**Biochemist:** The target is an ImmA/IrrE family metallo-endopeptidase: MEWILAMLLKTIRRYKTVDPFEVAKAKHILIRYLPLGETYGFYLKNARQQVIHINSDMEDYKRPFICSHELGHAILHPNANTPFLDKRTLISKGKIESQANAWSTAQILLLNHARLSEYETSQQLLRMNGIPLEMERFINSLPDRLF

The starting minibinder is: QSELEKKFEKQYDELKEKNEEDAEQFKGFYDNQYDDYKEEKGLEDVTDEDALKKIKEEFLKSYKKVLDAFVKSQ

Backbone model:
């Protein structure tokens, strides 16, 4: 967890933004929107071109988490064969998915300046910030200073 | 050439012997970070071999902890 947060903070400092869409643009990662049914998004690297796909049917406030998750793959696992993001992969305990989920949870909390003291529960914090409730398992692993 | 370069080449080779996918993930991360480092420092156009050796040495010193953590997470 610590090294993932360290990489996220380095990324924010380098591109001077916490917004995953702006980071992707600065890294020349294409973002495509298309209907994906029950799939939230996925990452592909074709030759040297990285592409983040986001389900065009997702509500706007949920899209930053999806973008951030696939951005985590683009930065941490650029060459990995990553699965589609959906309800099943949100609960995956596999290494690369857990790392992308930790990355995205941290990035969106920073983007929204989320403070734990402003919410009664971790679930309320996650819901109000467009983060899937399955990410509650990462909340206790985040340093208190994020909040 | 440097001790840090030899260290990470050995770690790559050890990963590859045990699991080629882990080695490919490490190589991808390493190359991605090195390219980003050169771009950040304005060094992407450097071609002098001695300068490139120095640039890689400075990259590895700066990123040693992150690279170590990545390998450990595999």
């Amino acid at each position: 967890m610590e090294w993932i947060l360290a990489m996220l903070l380095k990324t924010i400092r380098r591109y001077k933004t916490v917004d995953p869409f702006e980071v992707a643009k600065a890294k020349h990662i294409l973002i495509r929107y298309l209907p994906l049914g029950e799939t939230y998004g996925f990452y592909l690297k074709n030759a040297r071109q990285q592409v983040i796909h986001i389900n065009s049917d997702m509500e706007d406030y949920k899209r930053p988490f999806i973008c951030s998750h696939e951005l985590g793959h683009a930065i941490l696992h650029p060459n990995a064969n990553t699965p589609f993001l959906d309800k099943r992969t949100l609960i995956s305990k596999g290494k690369i998915e857990s790392q992308a989920n930790a990355w995205s949870t941290a990035q969106i909390l920073l983007l929204n300046h989320a403070r734990l003291s402003e919410y009664e529960t971790s679930q309320q914090l996650l819901r109000m910030n467009g983060i899937p409730l399955e990410m509650e398992r990462f909340i206790n692993s985040l340093p208190d200073r994020l909040f | 050439q440097s001790e840090l370069e030899k260290k990470f080449e050995k770690q790559y080779d050890e990963l590859k012997e045990k699991n080629e996918e882990d080695a490919e993930q490490f190589k991808g991360f390493y190359d991605n970070q090195y390219d980003d480092y050169k771009e950040e420092k304005g060094l992407e156009d450097v071609t002098d071999e001695d300068a490139l050796k120095k640039i890689k040495e400075e990259f590895l010193k700066s990123y040693k902890k992150v690279l170590d953590a990545f390998v450990k997470s595999q």

All structures and binding outcomes here are computed predictions, not measurements.

Binder Ser73 touches target Trp3 and hydrogen-bonds to Gln99. Is binding lost with serine 73 to glutamate?

**Structural biologist:** No, predicted binding is preserved, and the starting design remains the baseline, our best so far. Glutamate hydrogen-bonds to both target residues, but binder Gln74 loses its backbone bond to target Lys95, perhaps cancelling the gain.

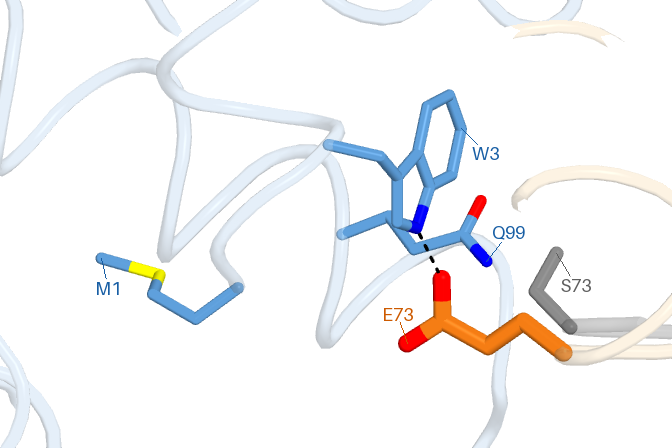
Serine 73 (gray) to glutamate (orange), with target Met1, Trp3 and Gln99 in blue. Here and below, any dashes link polar atoms that lie close in one sampled model; the discussion ignores those that don't recur across predictions.

**Biochemist:** Binder Gln25 touches target Ala80, while Phe29 sits against target Trp3, Met7 and Leu76. Before I order glutamine 25 to lysine with phenylalanine 29 to tyrosine, does the pair hurt binding?

**Structural biologist:** Yes, predicted binding suffers. The variant cannot be placed reliably, and this trial cannot separate the edits.

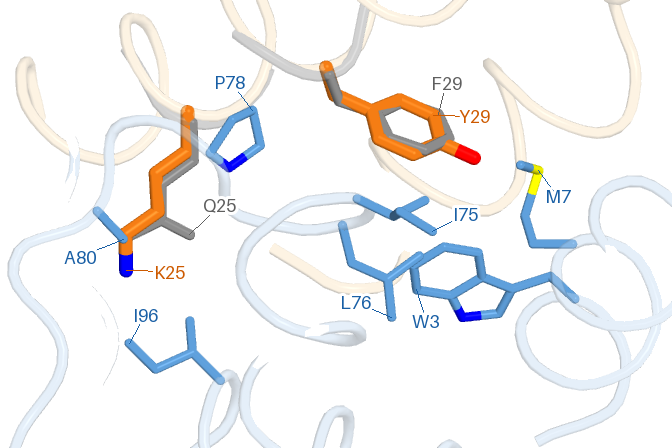
Glutamine 25 to lysine and phenylalanine 29 to tyrosine, overlaid on the earlier pose near target Trp3, Leu76 and Ala80.

**Biochemist:** How does phenylalanine 29 to tyrosine look alone, against that same patch?

**Structural biologist:** Poor; modelled binding deteriorates. The pose is again uncertain, but the largely nonpolar patch probably accommodates an added hydroxyl badly.

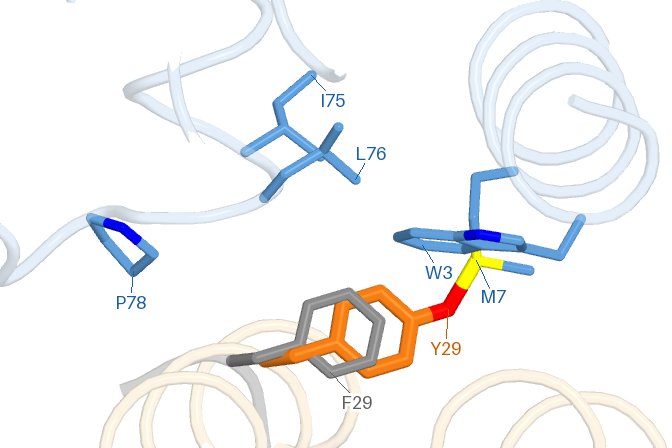
Phenylalanine 29 to tyrosine, near target Trp3, Met7 and Leu76.

**Biochemist:** The binder's last residue hydrogen-bonds through its backbone to target Lys95. Would glutamine 74 to valine disrupt binding?

**Structural biologist:** No, predicted binding looks undisturbed, and the baseline stays. A backbone contact may not need a particular side chain, though no dependable pose shows whether it survives.

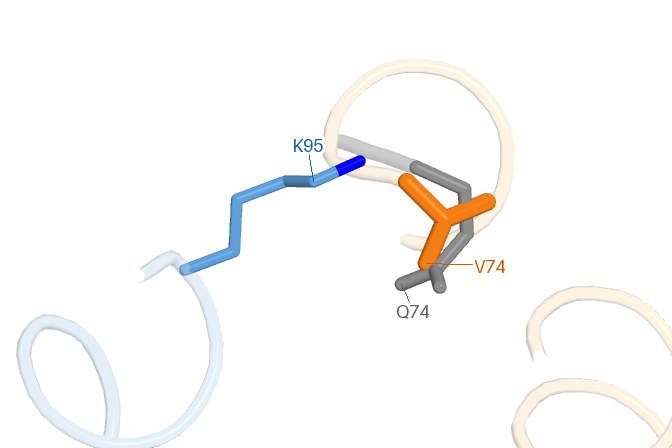
Glutamine 74 to valine, beside target Lys95.

**Biochemist:** Binder Leu43, in a loop, has no stable target contact. On the third helix, Tyr63 grazes target Lys10 and Val66 touches target Met7. Is binding lost with leucine 43 to alanine, tyrosine 63 to phenylalanine and valine 66 to isoleucine?

**Structural biologist:** No, a large gain is predicted, and all three enter the baseline. Phe63 lies against target Met7 and Lys10, Ile66 reaches target Ala6 as well as Met7, and Ala43 stays uninvolved. Fuller hydrophobic packing is the likely reason, although this trial cannot apportion credit.

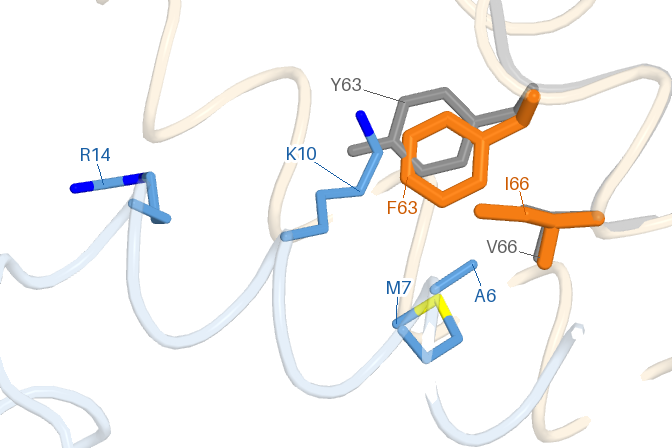
Tyrosine 63 to phenylalanine and valine 66 to isoleucine, near target Ala6, Met7 and Lys10.

**Biochemist:** Binder Ile66 now covers target Ala6 and Met7. Before I put isoleucine 66 to proline on the order sheet, does it hurt binding?

**Structural biologist:** Yes, predicted binding suffers badly, with no trustworthy pose. Proline lacks the backbone amide hydrogen that a helix relies on, so it probably distorts the binder's third helix.

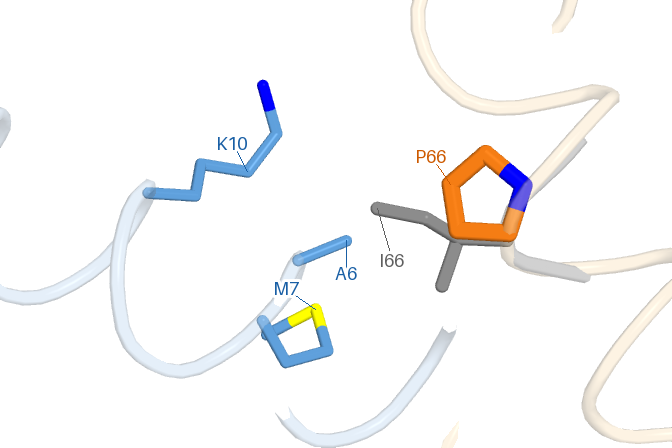
Isoleucine 66 to proline, overlaid on the earlier pose near target Ala6, Met7 and Lys10.

**Biochemist:** Binder Asn32, on the second helix, hydrogen-bonds to the target backbone at Ala74 and Ile75 and touches Pro78. How does asparagine 32 to valine look?

**Structural biologist:** Poor; computed binding weakens. Valine still meets target Pro78, but its side chain cannot form hydrogen bonds, which likely matters while this baseline is using them.

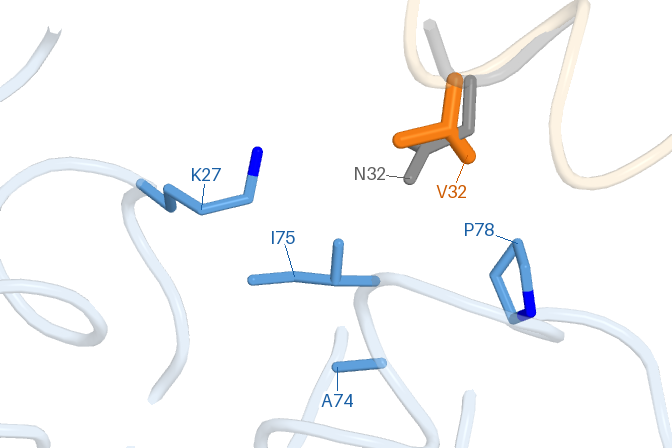
Asparagine 32 to valine, near target Ala74, Ile75 and Pro78.

**Biochemist:** On the same helix, Asp22 forms a salt bridge with target Lys95. Would aspartate 22 to tyrosine disrupt binding?

**Structural biologist:** Yes, predicted binding is severely disrupted. The new contacts are unresolved, but a bulky neutral ring cannot replace the charge pairing, which may anchor this part of the helix.

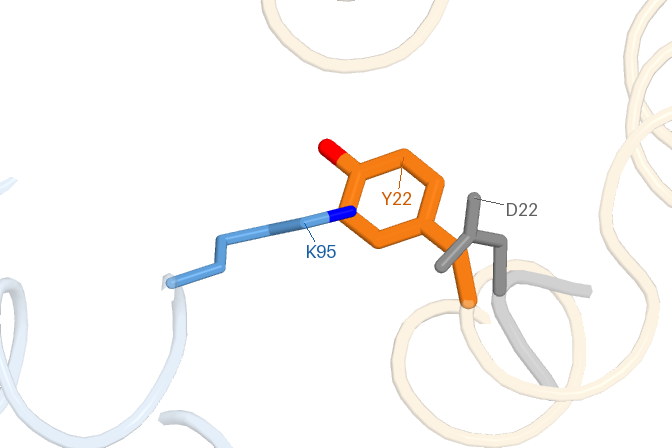
Aspartate 22 to tyrosine, overlaid on the earlier pose beside target Lys95.

**Biochemist:** In the current baseline, binder Ser73 only brushes target Trp3 and Gln99. Is binding lost with serine 73 to glutamate here?

**Structural biologist:** No, predicted binding improves, and the edit is carried forward. Glutamate hydrogen-bonds to the backbone of target Glu2 and rests against Trp3, while binder Gln25 gains a bond to target His77. A carboxylate suits the exposed amides at the start of a helix. Since this edit was neutral earlier, its value seems to depend on the surrounding interface.

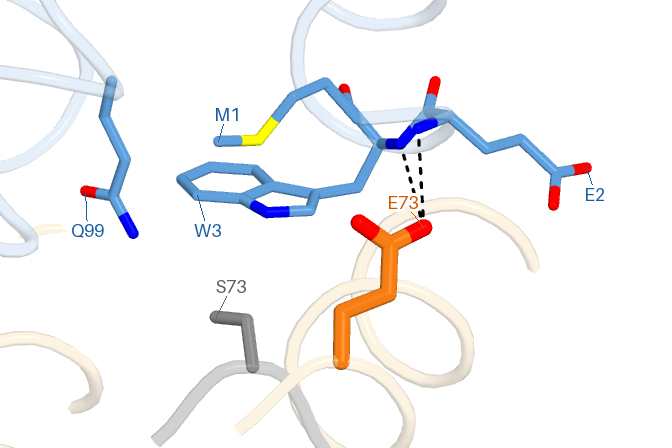
Serine 73 to glutamate, near target Met1, Glu2, Trp3 and Gln99.

**Biochemist:** Binder Gln25 hydrogen-bonds to target His77 and Gln99, and Phe70 leans on target Trp3. Before I order glutamine 25 to leucine with phenylalanine 70 to histidine, do they hurt binding?

**Structural biologist:** No, the prediction is essentially neutral, so the baseline stands. Leu25 trades those bonds for contact with target Ile96, and His70 keeps a ring on target Trp3. Binder Asn32 and Ser62 gain hydrogen bonds to the target's Ile75 backbone and Lys10, respectively. Gains and losses may balance.

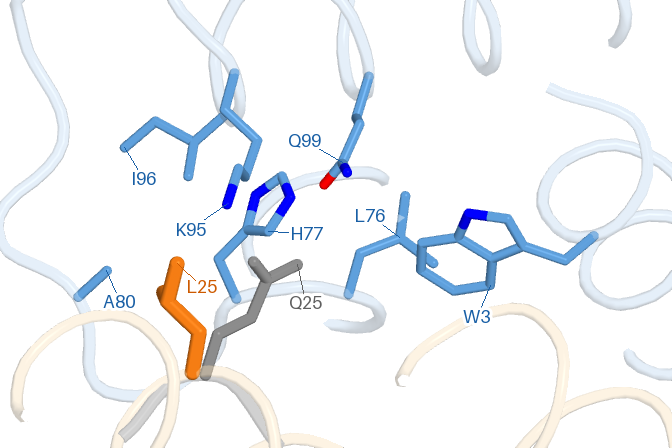
Glutamine 25 to leucine, near target His77, Ile96 and Gln99.

**Biochemist:** Binder Lys7, on the first helix, makes no lasting target contact, while Gln33 touches target Met7. How does lysine 7 to tyrosine with glutamine 33 to alanine look?

**Structural biologist:** Very promising: predicted binding improves greatly, and both join the baseline. Neither new residue consistently touches the target, though binder Gln25 gains a hydrogen bond to the backbone of target Leu76. Removing a polar side chain beside target Met7 might let the helix settle better, but the contacts don't explain so large a gain or say which edit matters.

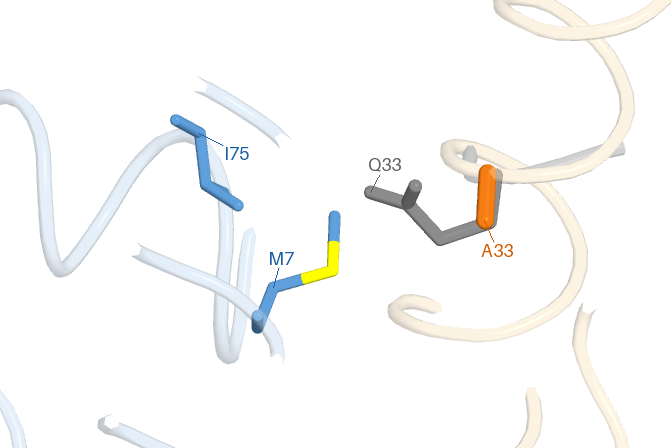
Glutamine 33 to alanine, near target Met7 and Ile75.

**Biochemist:** Binder Asp36 has a salt bridge to target Lys27 and a backbone hydrogen bond to target Arg14. Would aspartate 36 to glutamate disrupt binding?

**Structural biologist:** Yes, modelled binding falls. Glutamate keeps the bridge and both touches and hydrogen-bonds to target Tyr15, but the Arg14 bond disappears. With charge unchanged, the extra length probably fits less well.

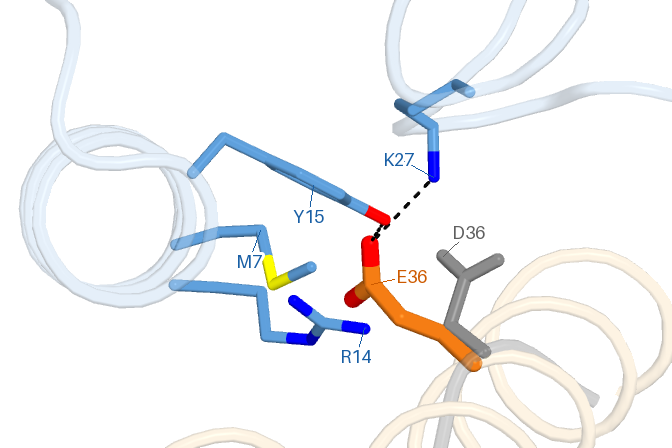
Aspartate 36 to glutamate, near target Arg14, Tyr15 and Lys27.

**Biochemist:** Binder Phe70 still rests on target Trp3. Is binding lost with phenylalanine 70 to serine?

**Structural biologist:** Yes, predicted binding declines steeply. No clear pose emerges, but serine is presumably too small to cover the tryptophan as phenylalanine or histidine can.

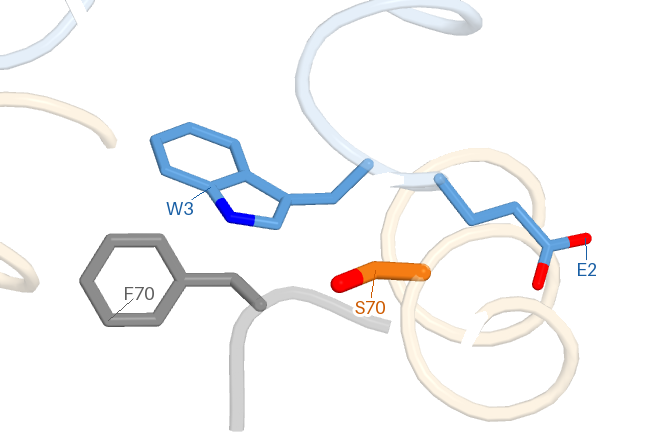
Phenylalanine 70 to serine, overlaid on the earlier pose near target Glu2 and Trp3.

**Biochemist:** Binder Phe29 contacts target Trp3, Met7 and Leu76, and Asp36 holds target Arg14 and Lys27. Before I order phenylalanine 29 to tryptophan with aspartate 36 to tryptophan, do they hurt binding?

**Structural biologist:** Yes, binding is expected to suffer greatly, and the binder's placement is uncertain. Crowding at 29, losing the salt bridge at 36, or both could be responsible.

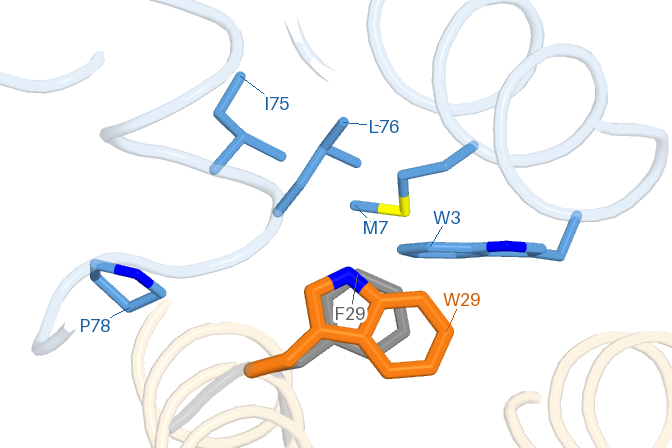
Phenylalanine 29 to tryptophan, overlaid on the earlier pose near target Trp3, Met7 and Leu76.

**Biochemist:** Binder Phe63 lies against target Met7 and Lys10. How does phenylalanine 63 to tyrosine, the original residue, look?

**Structural biologist:** Very poor; predicted binding deteriorates sharply. Tyrosine keeps both contacts, but binder Gln25 loses its hold on target Leu76, His77 and Gln99, even as binder Asn32 and Glu73 gain hydrogen bonds. The hydroxyl may be costly to bury and shift the interface. This reversal suggests that Phe63 contributed to the earlier three-edit gain.

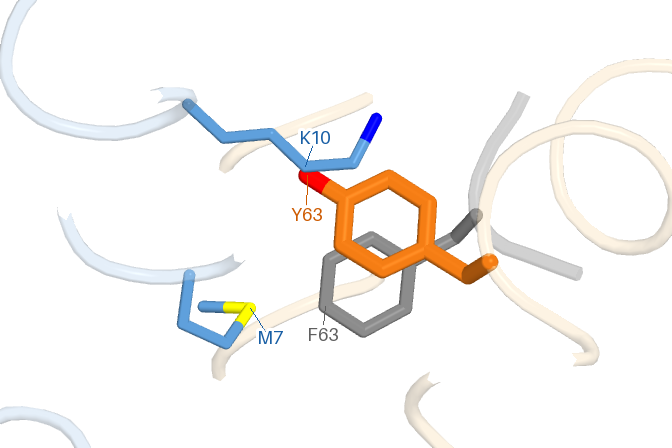
Phenylalanine 63 to tyrosine, beside target Met7 and Lys10.

**Biochemist:** Binder Glu73 hydrogen-bonds to the backbone of target Met1, Glu2 and Trp3, despite Glu2's nearby negative charge, and binder Phe29 occupies its usual patch. Would phenylalanine 29 to leucine with glutamate 73 to glutamine disrupt binding?

**Structural biologist:** Yes, computed binding weakens. Leu29 no longer reaches target Leu76, Gln73 bonds to target Met1 and Trp3 but not Glu2, and binder Asn32 leaves target Pro78. These losses seem to outweigh any relief of repulsion, though either edit could be the cause.

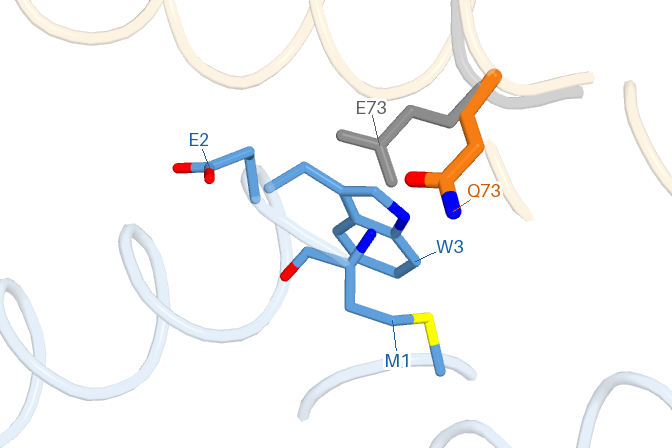
Glutamate 73 to glutamine, near target Met1, Glu2 and Trp3.

**Biochemist:** With binder Phe29 on that patch, Asn32 now touching only target Pro78, and Phe70 on target Trp3, is binding lost with phenylalanine 29 to methionine, asparagine 32 to leucine and phenylalanine 70 to tyrosine?

**Structural biologist:** No, predicted binding is preserved, and the baseline is unchanged. Each replacement keeps its predecessor's contacts, although binder Gln25, Asp36 and Ile66 shed some. Flexible methionine reaches target Leu76, tyrosine retains a ring, and Asn32 has no hydrogen bonds to the target to lose here, which may explain the tolerance.

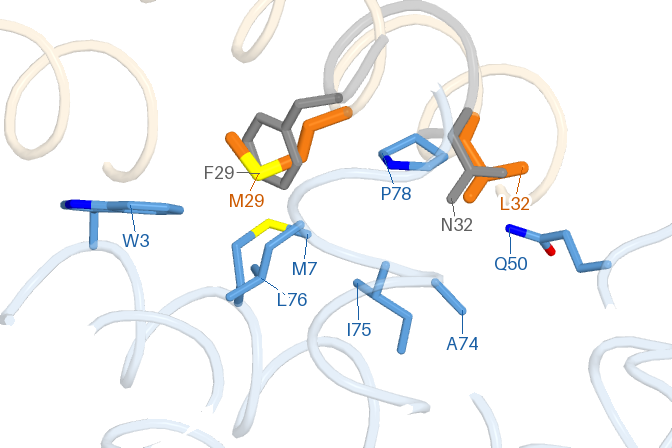
Phenylalanine 29 to methionine and asparagine 32 to leucine, near target Trp3, Met7, Leu76 and Pro78.

**Biochemist:** Which design is best overall?

**Structural biologist:** The one carrying Tyr7, Ala33, Ala43, Phe63, Ile66 and Glu73. Its interface is confidently modelled, and it is predicted to bind far better than the start: QSELEKYFEKQYDELKEKNEEDAEQFKGFYDNAYDDYKEEKGAEDVTDEDALKKIKEEFLKSFKKILDAFVKEQ

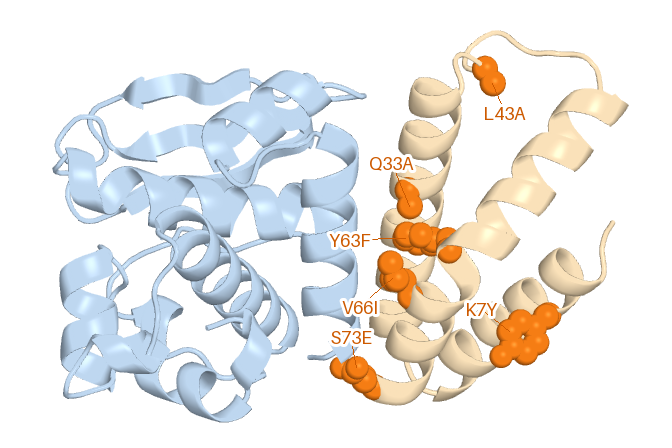
The final complex, with the target pale blue, the binder pale orange and side chains that differ from the start as orange spheres.

**Biochemist:** What does this target want from a binder?

**Structural biologist:** The predictions favor hydrophobic cover for target Trp3, Ala6, Met7 and Leu76, supplied by the binder's second and third helices. That means phenylalanine at 63, isoleucine at 66, a ring at 70 and phenylalanine at 29, where methionine is tolerated alongside other edits. Alanine at 33 and tyrosine at 7 are favored as a pair.

Around that core, they favor binder aspartates at 22 and 36 facing target Lys95 and Lys27, and glutamate at 73 capping the target's first helix. Binder Gln25 adds hydrogen bonds, and Glu40, never varied, pairs with target Arg14.

They argue against tyrosine at binder positions 22, 29 or 63, proline at 66, a small residue at 70, a longer acid at 36, and removing Asn32 while it bonds to the target's backbone.